Researcher: The target is a DUF4265 domain-containing protein from Niveispirillum sp. SYP-B3756, and the site mixes glutamate-rich strands with aromatic and charged side chains on helices and loops. How does an antibody Fv cover such a surface without stranding charges away from water?

The target: MKLMIVELAEGAPQLGREGLWVRHLVDNVYVLDNIPFYAYGIACNDEVYAEPVGSDLVFKGIRGRKGHSVYRVAFDMENLDSPNDINEFLENIKNFGCSFEGCDGRLFAIDVPLGVDVHSLYKYFQNGEDKGLWEFEEGHYGTRS

The starting Fv: VH: QVQLQESGPGLVAPSQSLSITCTVSGFSLSFKIINWVRQPPGKGLEWLGMIGPGGTTSYNSALKSRLSISKDNSKSQVFLKMNSLHTDDTARYYCARSQYLIFNYWGQGTTVTVSS VL: DIVLTQSPASLSASVGETVTITCRASGNLYDILAWYQQKQGKSPQLLVYYAKYLEDGVPSRFSGSGSGTQYSLKINSLQPDDFGSYYCQHEHEGITTFGGGTKLEIK

Computed backbone of the complex, before any changes:
Amino acid sequence: MKLMIVELAEGAPQLGREGLWVRHLVDNVYVLDNIPFYAYGIACNDEVYAEPVGSDLVFKGIRGRKGHSVYRVAFDMENLDSPNDINEFLENIKNFGCSFEGCDGRLFAIDVPLGVDVHSLYKYFQNGEDKGLWEFEEGHYGTRS
Amino acid sequence: QVQLQESGPGLVAPSQSLSITCTVSGFSLSFKIINWVRQPPGKGLEWLGMIGPGGTTSYNSALKSRLSISKDNSKSQVFLKMNSLHTDDTARYYCARSQYLIFNYWGQGTTVTVSS
Amino acid sequence: DIVLTQSPASLSASVGETVTITCRASGNLYDILAWYQQKQGKSPQLLVYYAKYLEDGVPSRFSGSGSGTQYSLKINSLQPDDFGSYYCQHEHEGITTFGGGTKLEIK
């Protein structure tokens, strides 16, 4: 396991960079092994190019896709009835066949494997946002290639 | 609840620059993609570009050299700049929020006329 | 970049008729195609996404179909409120393309 640096675009200057865990595959090709919280256009199990720049391993592009999508959900803590609302959300995510990673207790990155009903998942995210429970974003749409 | 509103100059001379502001409410620019789309009188929709939640931009390749999109998350504002205006740039300019590869919320648009 | 070609460019039909509007793509869209309705003087409104799913509140007389490079929007039992312009749209990795539009006029 190595840490790969993804340089983030202008507009979120405080972050600047995101570190993602990768596994070496061959030559300068790696496989993404965790869920991005901030980077766009990369997903779990993507095959990526990366190159040494100084002491860092730096993302250089997508080599291949495995059909995963990425979503992020940020809870509006003031609109929750109880802490159980987040636990219920996470259980629903697992029931859809997704995995997740949490940050600071209110931000979750969601991995959507190939074969998950992403249309029903999108409606679930949209419904919660319409009710004011969270905001969500799409980090990447997976396509079958 | 979700609202987008464009504010622009109305009339602009050729060769000058166009600046339009999209002011949003009901959501955070930190989570949503904002697109710019224009429509010349009596013609179809033309996508100009977008700015993502993290500030990544993409542009219509035919117009890229003249376009710049930026935002200020704290002011809930997105900015479109277009340089070197022609009379063909006369259009209604929209900002629109996209998610899940679709444009589900649109502003009312603002008309910009490029004329002497 | 993907090019979307709509046909017909304009169409006249009577109330109660069924019409079909097509969108042809220069490459495979993988069903990532949306349809929008724009009434004169108004902003576009989403009708159909991911080729076949209706947006909430859209009447069931609207339907989307197709795959690959060929997609269609069908309007059954045309109503007076359905006249206006219709656009198909695709997005790939931050680049959006609209079709040229189809103007639907009620006879």

Modeller: The structures and binding effects are all predictions and may be mistaken. Numbering is sequential along each chain, with H: for heavy, L: for light and no prefix for the target.

At the start, H:Y100 in CDR-H3 lies against V118, H119, Y122 and Y141. CDR-H1 meets the strand from E135 to E137, H:K32 and H:R97 pair with E129, and CDR-L2 faces H119 and K123. Each design is compared with the best so far, the reference.

Researcher: Does L:Y53T weaken binding?

Modeller: No, predicted binding looks about the same. This CDR-L2 tyrosine rests on H119, while the shorter threonine only grazes it, so the ring's contact seems dispensable. The reference stays.

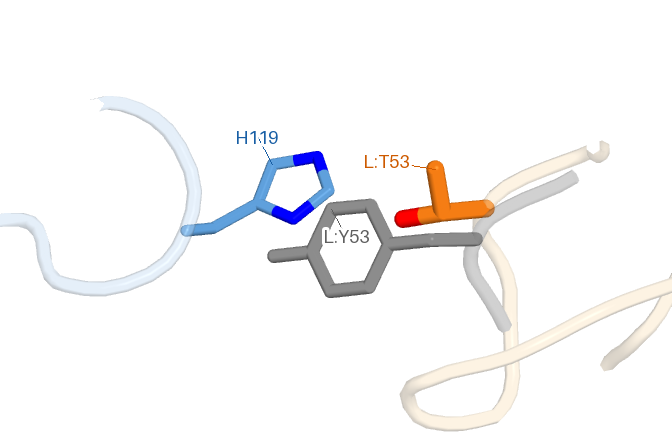
L:Y53T beside H119, with the old side chain gray, the new one orange and the target blue. These views use one predicted model apiece and draw its polar contacts as dashes; the discussion ignores those that don't recur across predictions.

Researcher: How does the design with H:T56F, L:D56S and L:E93Y compare with the reference?

Modeller: It is predicted to fall far short. In the reference, H:T56 in CDR-H2 and L:E93 in CDR-L3 just brush A9 and R65, while L:D56 in CDR-L2 forms a salt bridge with K123. Serine gives up that charge, a plausible cost, but the variant has no reliable pose, so the cause is unresolved.

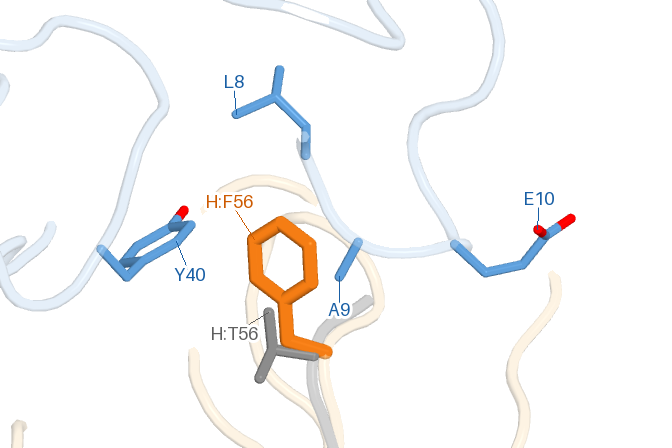
H:T56F near A9, E10 and Y40, with the variant laid onto the earlier design's pose.

Researcher: Does L:I32E push affinity up or down?

Modeller: Up, in the prediction. The CDR-L1 isoleucine has no lasting contact with the target, whereas glutamate lies against R144 and forms a salt bridge with it. Giving that loop arginine an opposite charge probably explains the gain. This becomes the reference.

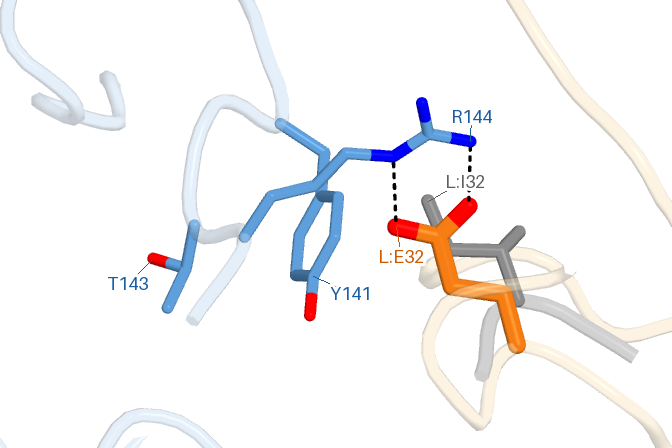
L:I32E with Y141, T143 and R144.

Researcher: Classify the effect of H:F31L, H:T56V and L:E32W on binding: increased, decreased or unchanged?

Modeller: Decreased, by a large predicted margin. In CDR-H1, leucine keeps the phenylalanine's contacts with E135 and E137 but misses A74. H:V56 skims A9 as threonine does. Tryptophan trades the R144 salt bridge for contact with Y141, and L:Y30 and L:H92 also leave R144, although L:E91 picks it up. The bulky ring may disturb packing around that arginine, but no change is tested alone.

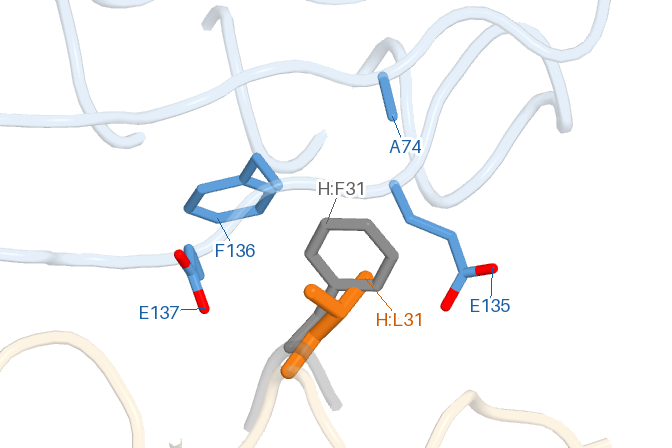
H:F31L with A74, E135, F136 and E137.

Researcher: Do H:S28T, H:Q99K and L:Y30Q together weaken binding?

Modeller: Yes, severely, by prediction. All replace residues that engage the target: H:S28 in CDR-H1 hydrogen-bonds to E135, H:Q99 in CDR-H3 touches F136 and bonds to its backbone, and L:Y30 in CDR-L1 leans on R144. Lysine might be poorly accommodated beside F136, but without a dependable pose that is conjecture.

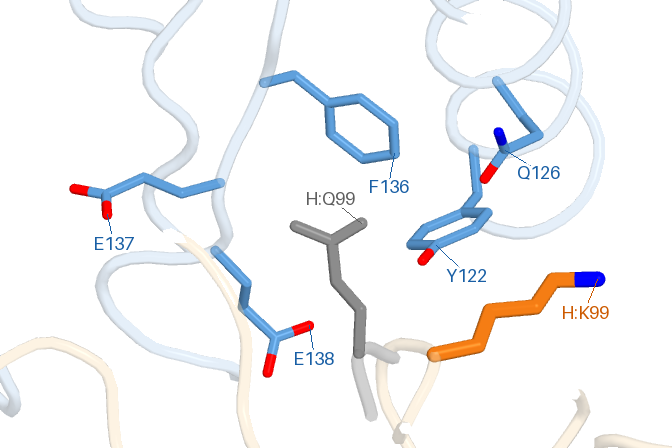
H:Q99K with Y122, Q126, F136 and E138.

Researcher: Where does H:F31Y with L:Y30R stand against the reference?

Modeller: Below it in predicted affinity. H:Y31 stays on E135 and E137 but loses A74, and L:R30 touches T143 where the tyrosine touches R144. The L:E32 salt bridge disappears, as do hydrogen bonds from H:S28 to E135 and H:Q99 to F136. An arginine so near R144 may be repelled, though either change could be responsible.

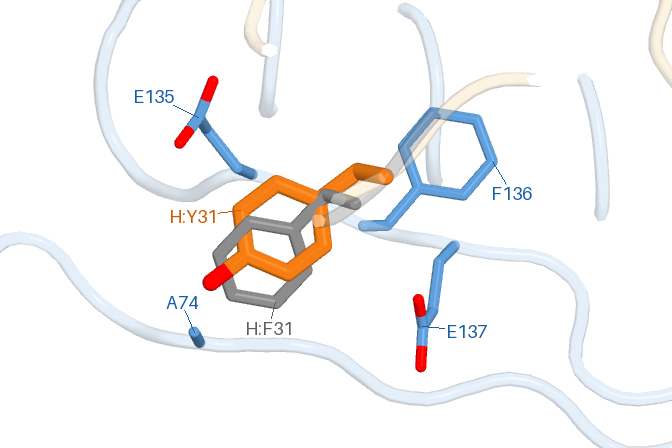
H:F31Y with A74, E135, F136 and E137.

Researcher: Which way does H:S28K move affinity?

Modeller: Down, as modelled. Serine hydrogen-bonds to E135, including through the backbone, and lysine replaces this with packing and a salt bridge. A flexible side chain's ion pair may be worth less here than short, well-placed hydrogen bonds.

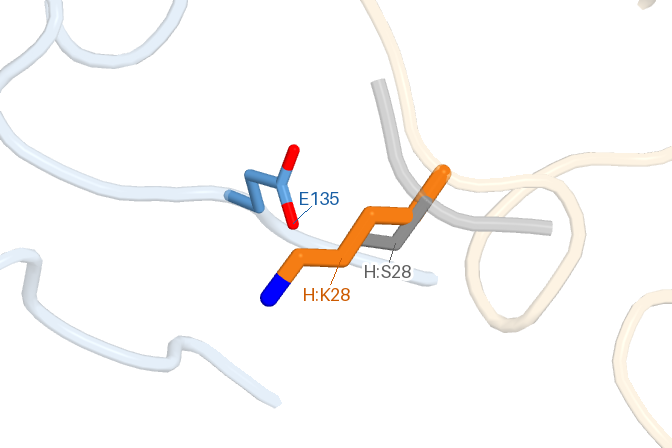
H:S28K beside E135.

Researcher: How would you classify H:G55K with H:T56F?

Modeller: Predicted binding is greatly decreased. In CDR-H2, lysine makes no more than the glycine's glancing contact with E10. Phenylalanine reaches Y40, where threonine only skims A9, but H:F31 loses A74. These contacts hardly explain such a drop; replacing glycine might strain the loop.

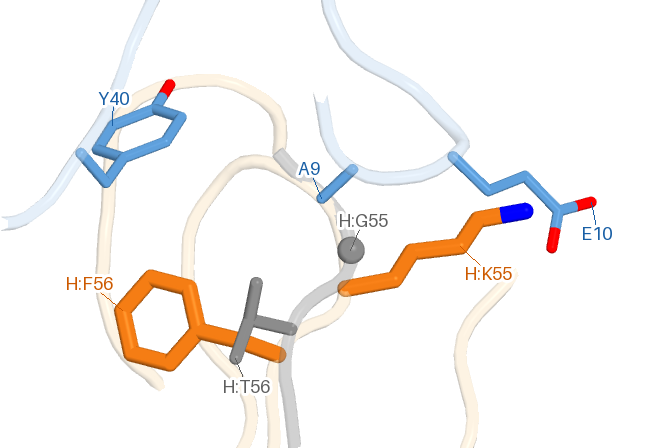
H:G55K and H:T56F near A9, E10 and Y40.

Researcher: Do H:G54D and H:Q99L weaken binding?

Modeller: No, they are predicted to strengthen it. The CDR-H2 glycine only brushes the target, while aspartate settles against A9, A12 and Y40. H:L99 gives up the glutamine's hydrogen bond to the F136 backbone but fits against Y122, F136 and E138. H:K32 also gains packing on F136, H:R97 bonds to Q126 and L:E32 touches T143.

Closer packing, including a nonpolar side chain between aromatic rings, seems to outweigh the loss of the L:E32 salt bridge and the contacts from H:F31 to A74 and L:Y53 to H119. The credit cannot be divided, and both changes enter the reference.

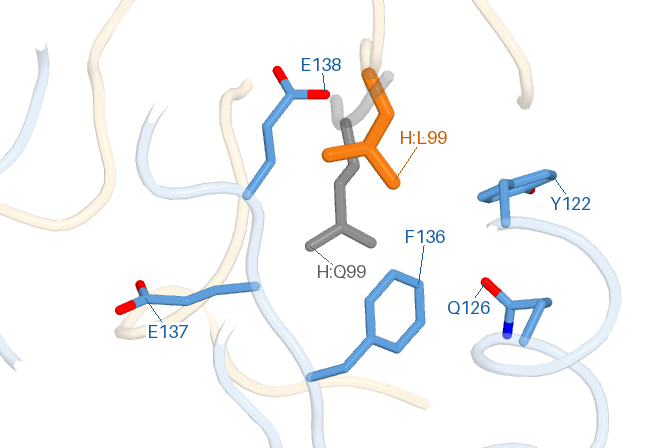
H:Q99L with Y122, Q126, F136 and E138.

Researcher: How do H:G26D, H:S30A and H:Y105F together compare with the reference?

Modeller: They fall well short in the prediction. In CDR-H1, H:D26 stays at the fringe of E129, like the glycine, and H:A30 turns a faint contact with P13 into a firm one. H:F105 in CDR-H3 does likewise with Q126. H:F31 loses F136 and L:E32 loses T143. Repulsion from E129 or the missing hydroxyls might matter, but the contacts leave the size of the loss unexplained.

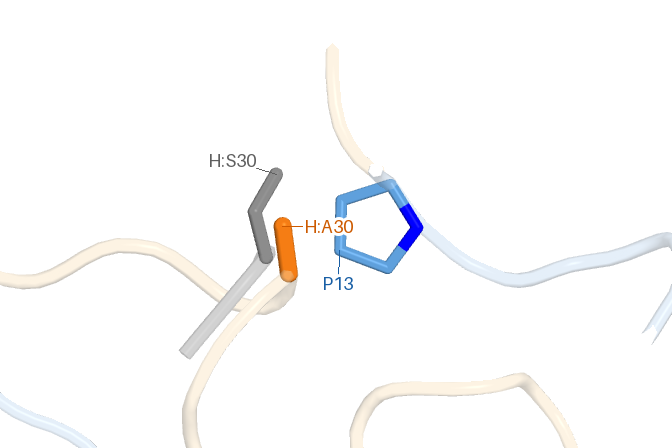
H:S30A beside P13.

Researcher: Is affinity up or down with H:L101I and L:E55A?

Modeller: Sharply down, as computed. Isoleucine in CDR-H3 keeps the leucine's contact with Y141. In CDR-L2, L:E55 hydrogen-bonds to H119 and pairs with K123, and alanine does neither, though L:Y50 and L:Y53 gain contact with H119. The missing carboxylate is the likelier cause, but the isoleucine's different branching may contribute.

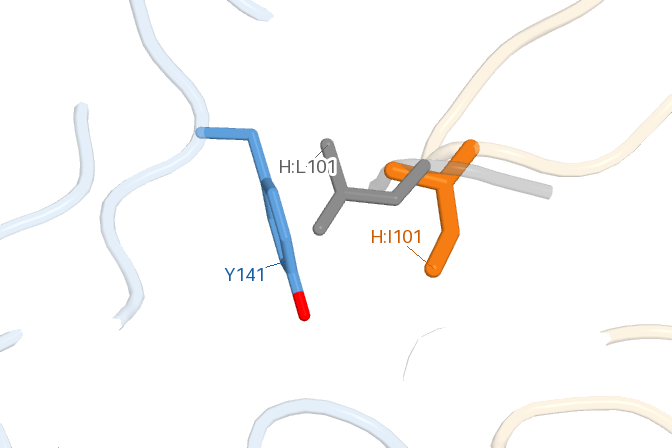
H:L101I beside Y141.

Researcher: Classify the combination of H:F31R, H:Y100H and L:Y30G.

Modeller: Increased, according to the prediction. H:F31 lies along E135, F136 and E137; arginine keeps E137 and forms a salt bridge with E135, which suits this acidic strand. H:H100 preserves the tyrosine's packing and its hydrogen bonds to H119 and, through the backbone, E138. Glycine at L:30 largely gives up the contact with S145, while L:E32 now touches and hydrogen-bonds to Y141, perhaps because it has more room. H:S30 also meets P13. The changes are carried into the reference together, with their separate shares unknown.

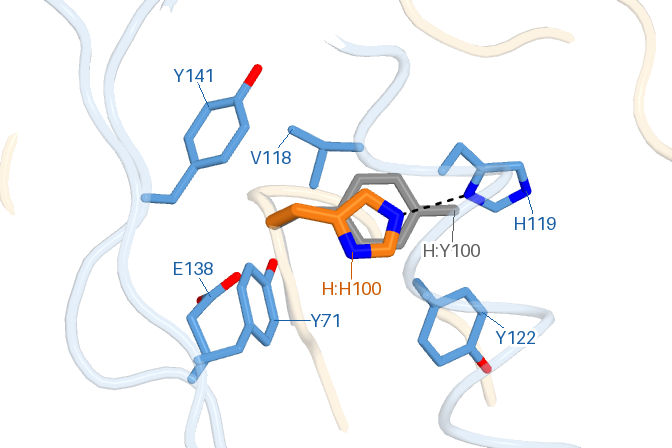
H:Y100H with V118, H119, Y122, E138 and Y141.

Researcher: Does H:P53S weaken binding?

Modeller: Yes, the predicted loss is large. Serine still touches Y40, as the proline does, but H:S30 leaves P13 and H:R31 shifts its packing from E137 to E135. New contacts from H:N104 to Y122 and H:Y105 to Q126 do not compensate. Proline's rigid ring may hold CDR-H2 in a shape that also supports CDR-H1.

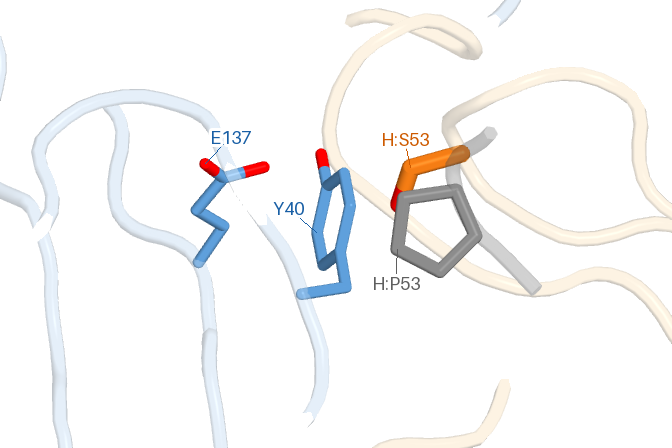
H:P53S with Y40 and E137.

Researcher: How does L:G30A compare with the reference?

Modeller: It matches it closely in predicted affinity. Glycine and alanine both just skirt R144 and S145, so a methyl group seems to matter little. The reference keeps glycine.

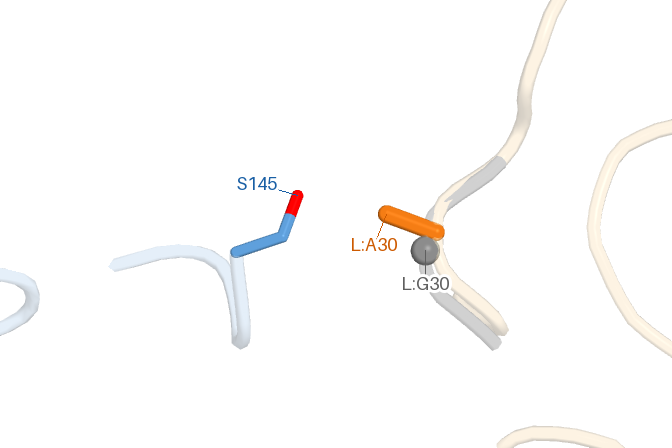
L:G30A beside S145.

Researcher: Which design is best overall?

Modeller: The one carrying H:F31R, H:G54D, H:Q99L, H:Y100H, L:Y30G and L:I32E. It is predicted to bind far better than the start, with a confidently modelled interface.

Its sequences: VH: QVQLQESGPGLVAPSQSLSITCTVSGFSLSRKIINWVRQPPGKGLEWLGMIGPDGTTSYNSALKSRLSISKDNSKSQVFLKMNSLHTDDTARYYCARSLHLIFNYWGQGTTVTVSS VL: DIVLTQSPASLSASVGETVTITCRASGNLGDELAWYQQKQGKSPQLLVYYAKYLEDGVPSRFSGSGSGTQYSLKINSLQPDDFGSYYCQHEHEGITTFGGGTKLEIK

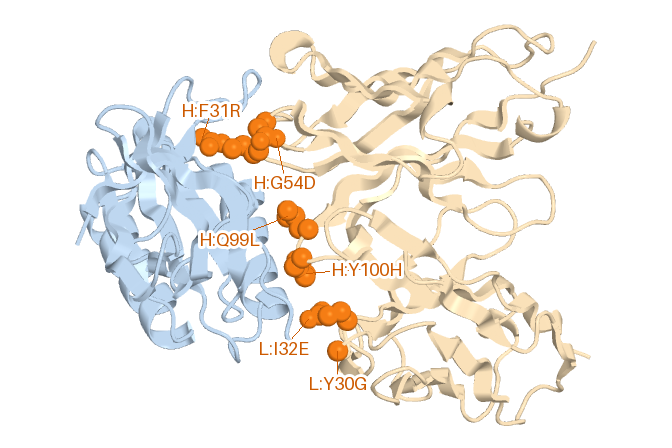
The whole final complex, with the target pale blue, the binder pale orange and side chains that differ from the start as orange spheres.

Researcher: What does this target want from a binder?

Modeller: At the centre, the predictions favor leucine at H:99 between Y122 and F136, a hydrogen-bonding ring at H:100 against H119, and leucine at H:101 on Y141. Around these they favor matched polar groups: H:S28 and H:R31 at E135, H:K32 at E129, H:R97 at Q126, L:E55 and L:D56 at K123, and L:E32 by Y141 and R144. Near Y40 they favor H:P53 with H:D54. L:53 tolerates threonine, and L:30 can be glycine or alanine.

The clearest things to avoid are lysine at H:28, despite its salt bridge, and serine at H:53, despite its retained contact. Removing the CDR-L2 acids, enlarging H:55 or H:56, and putting tryptophan at L:32 also look unfavorable in the predictions, though that evidence comes only from combined changes.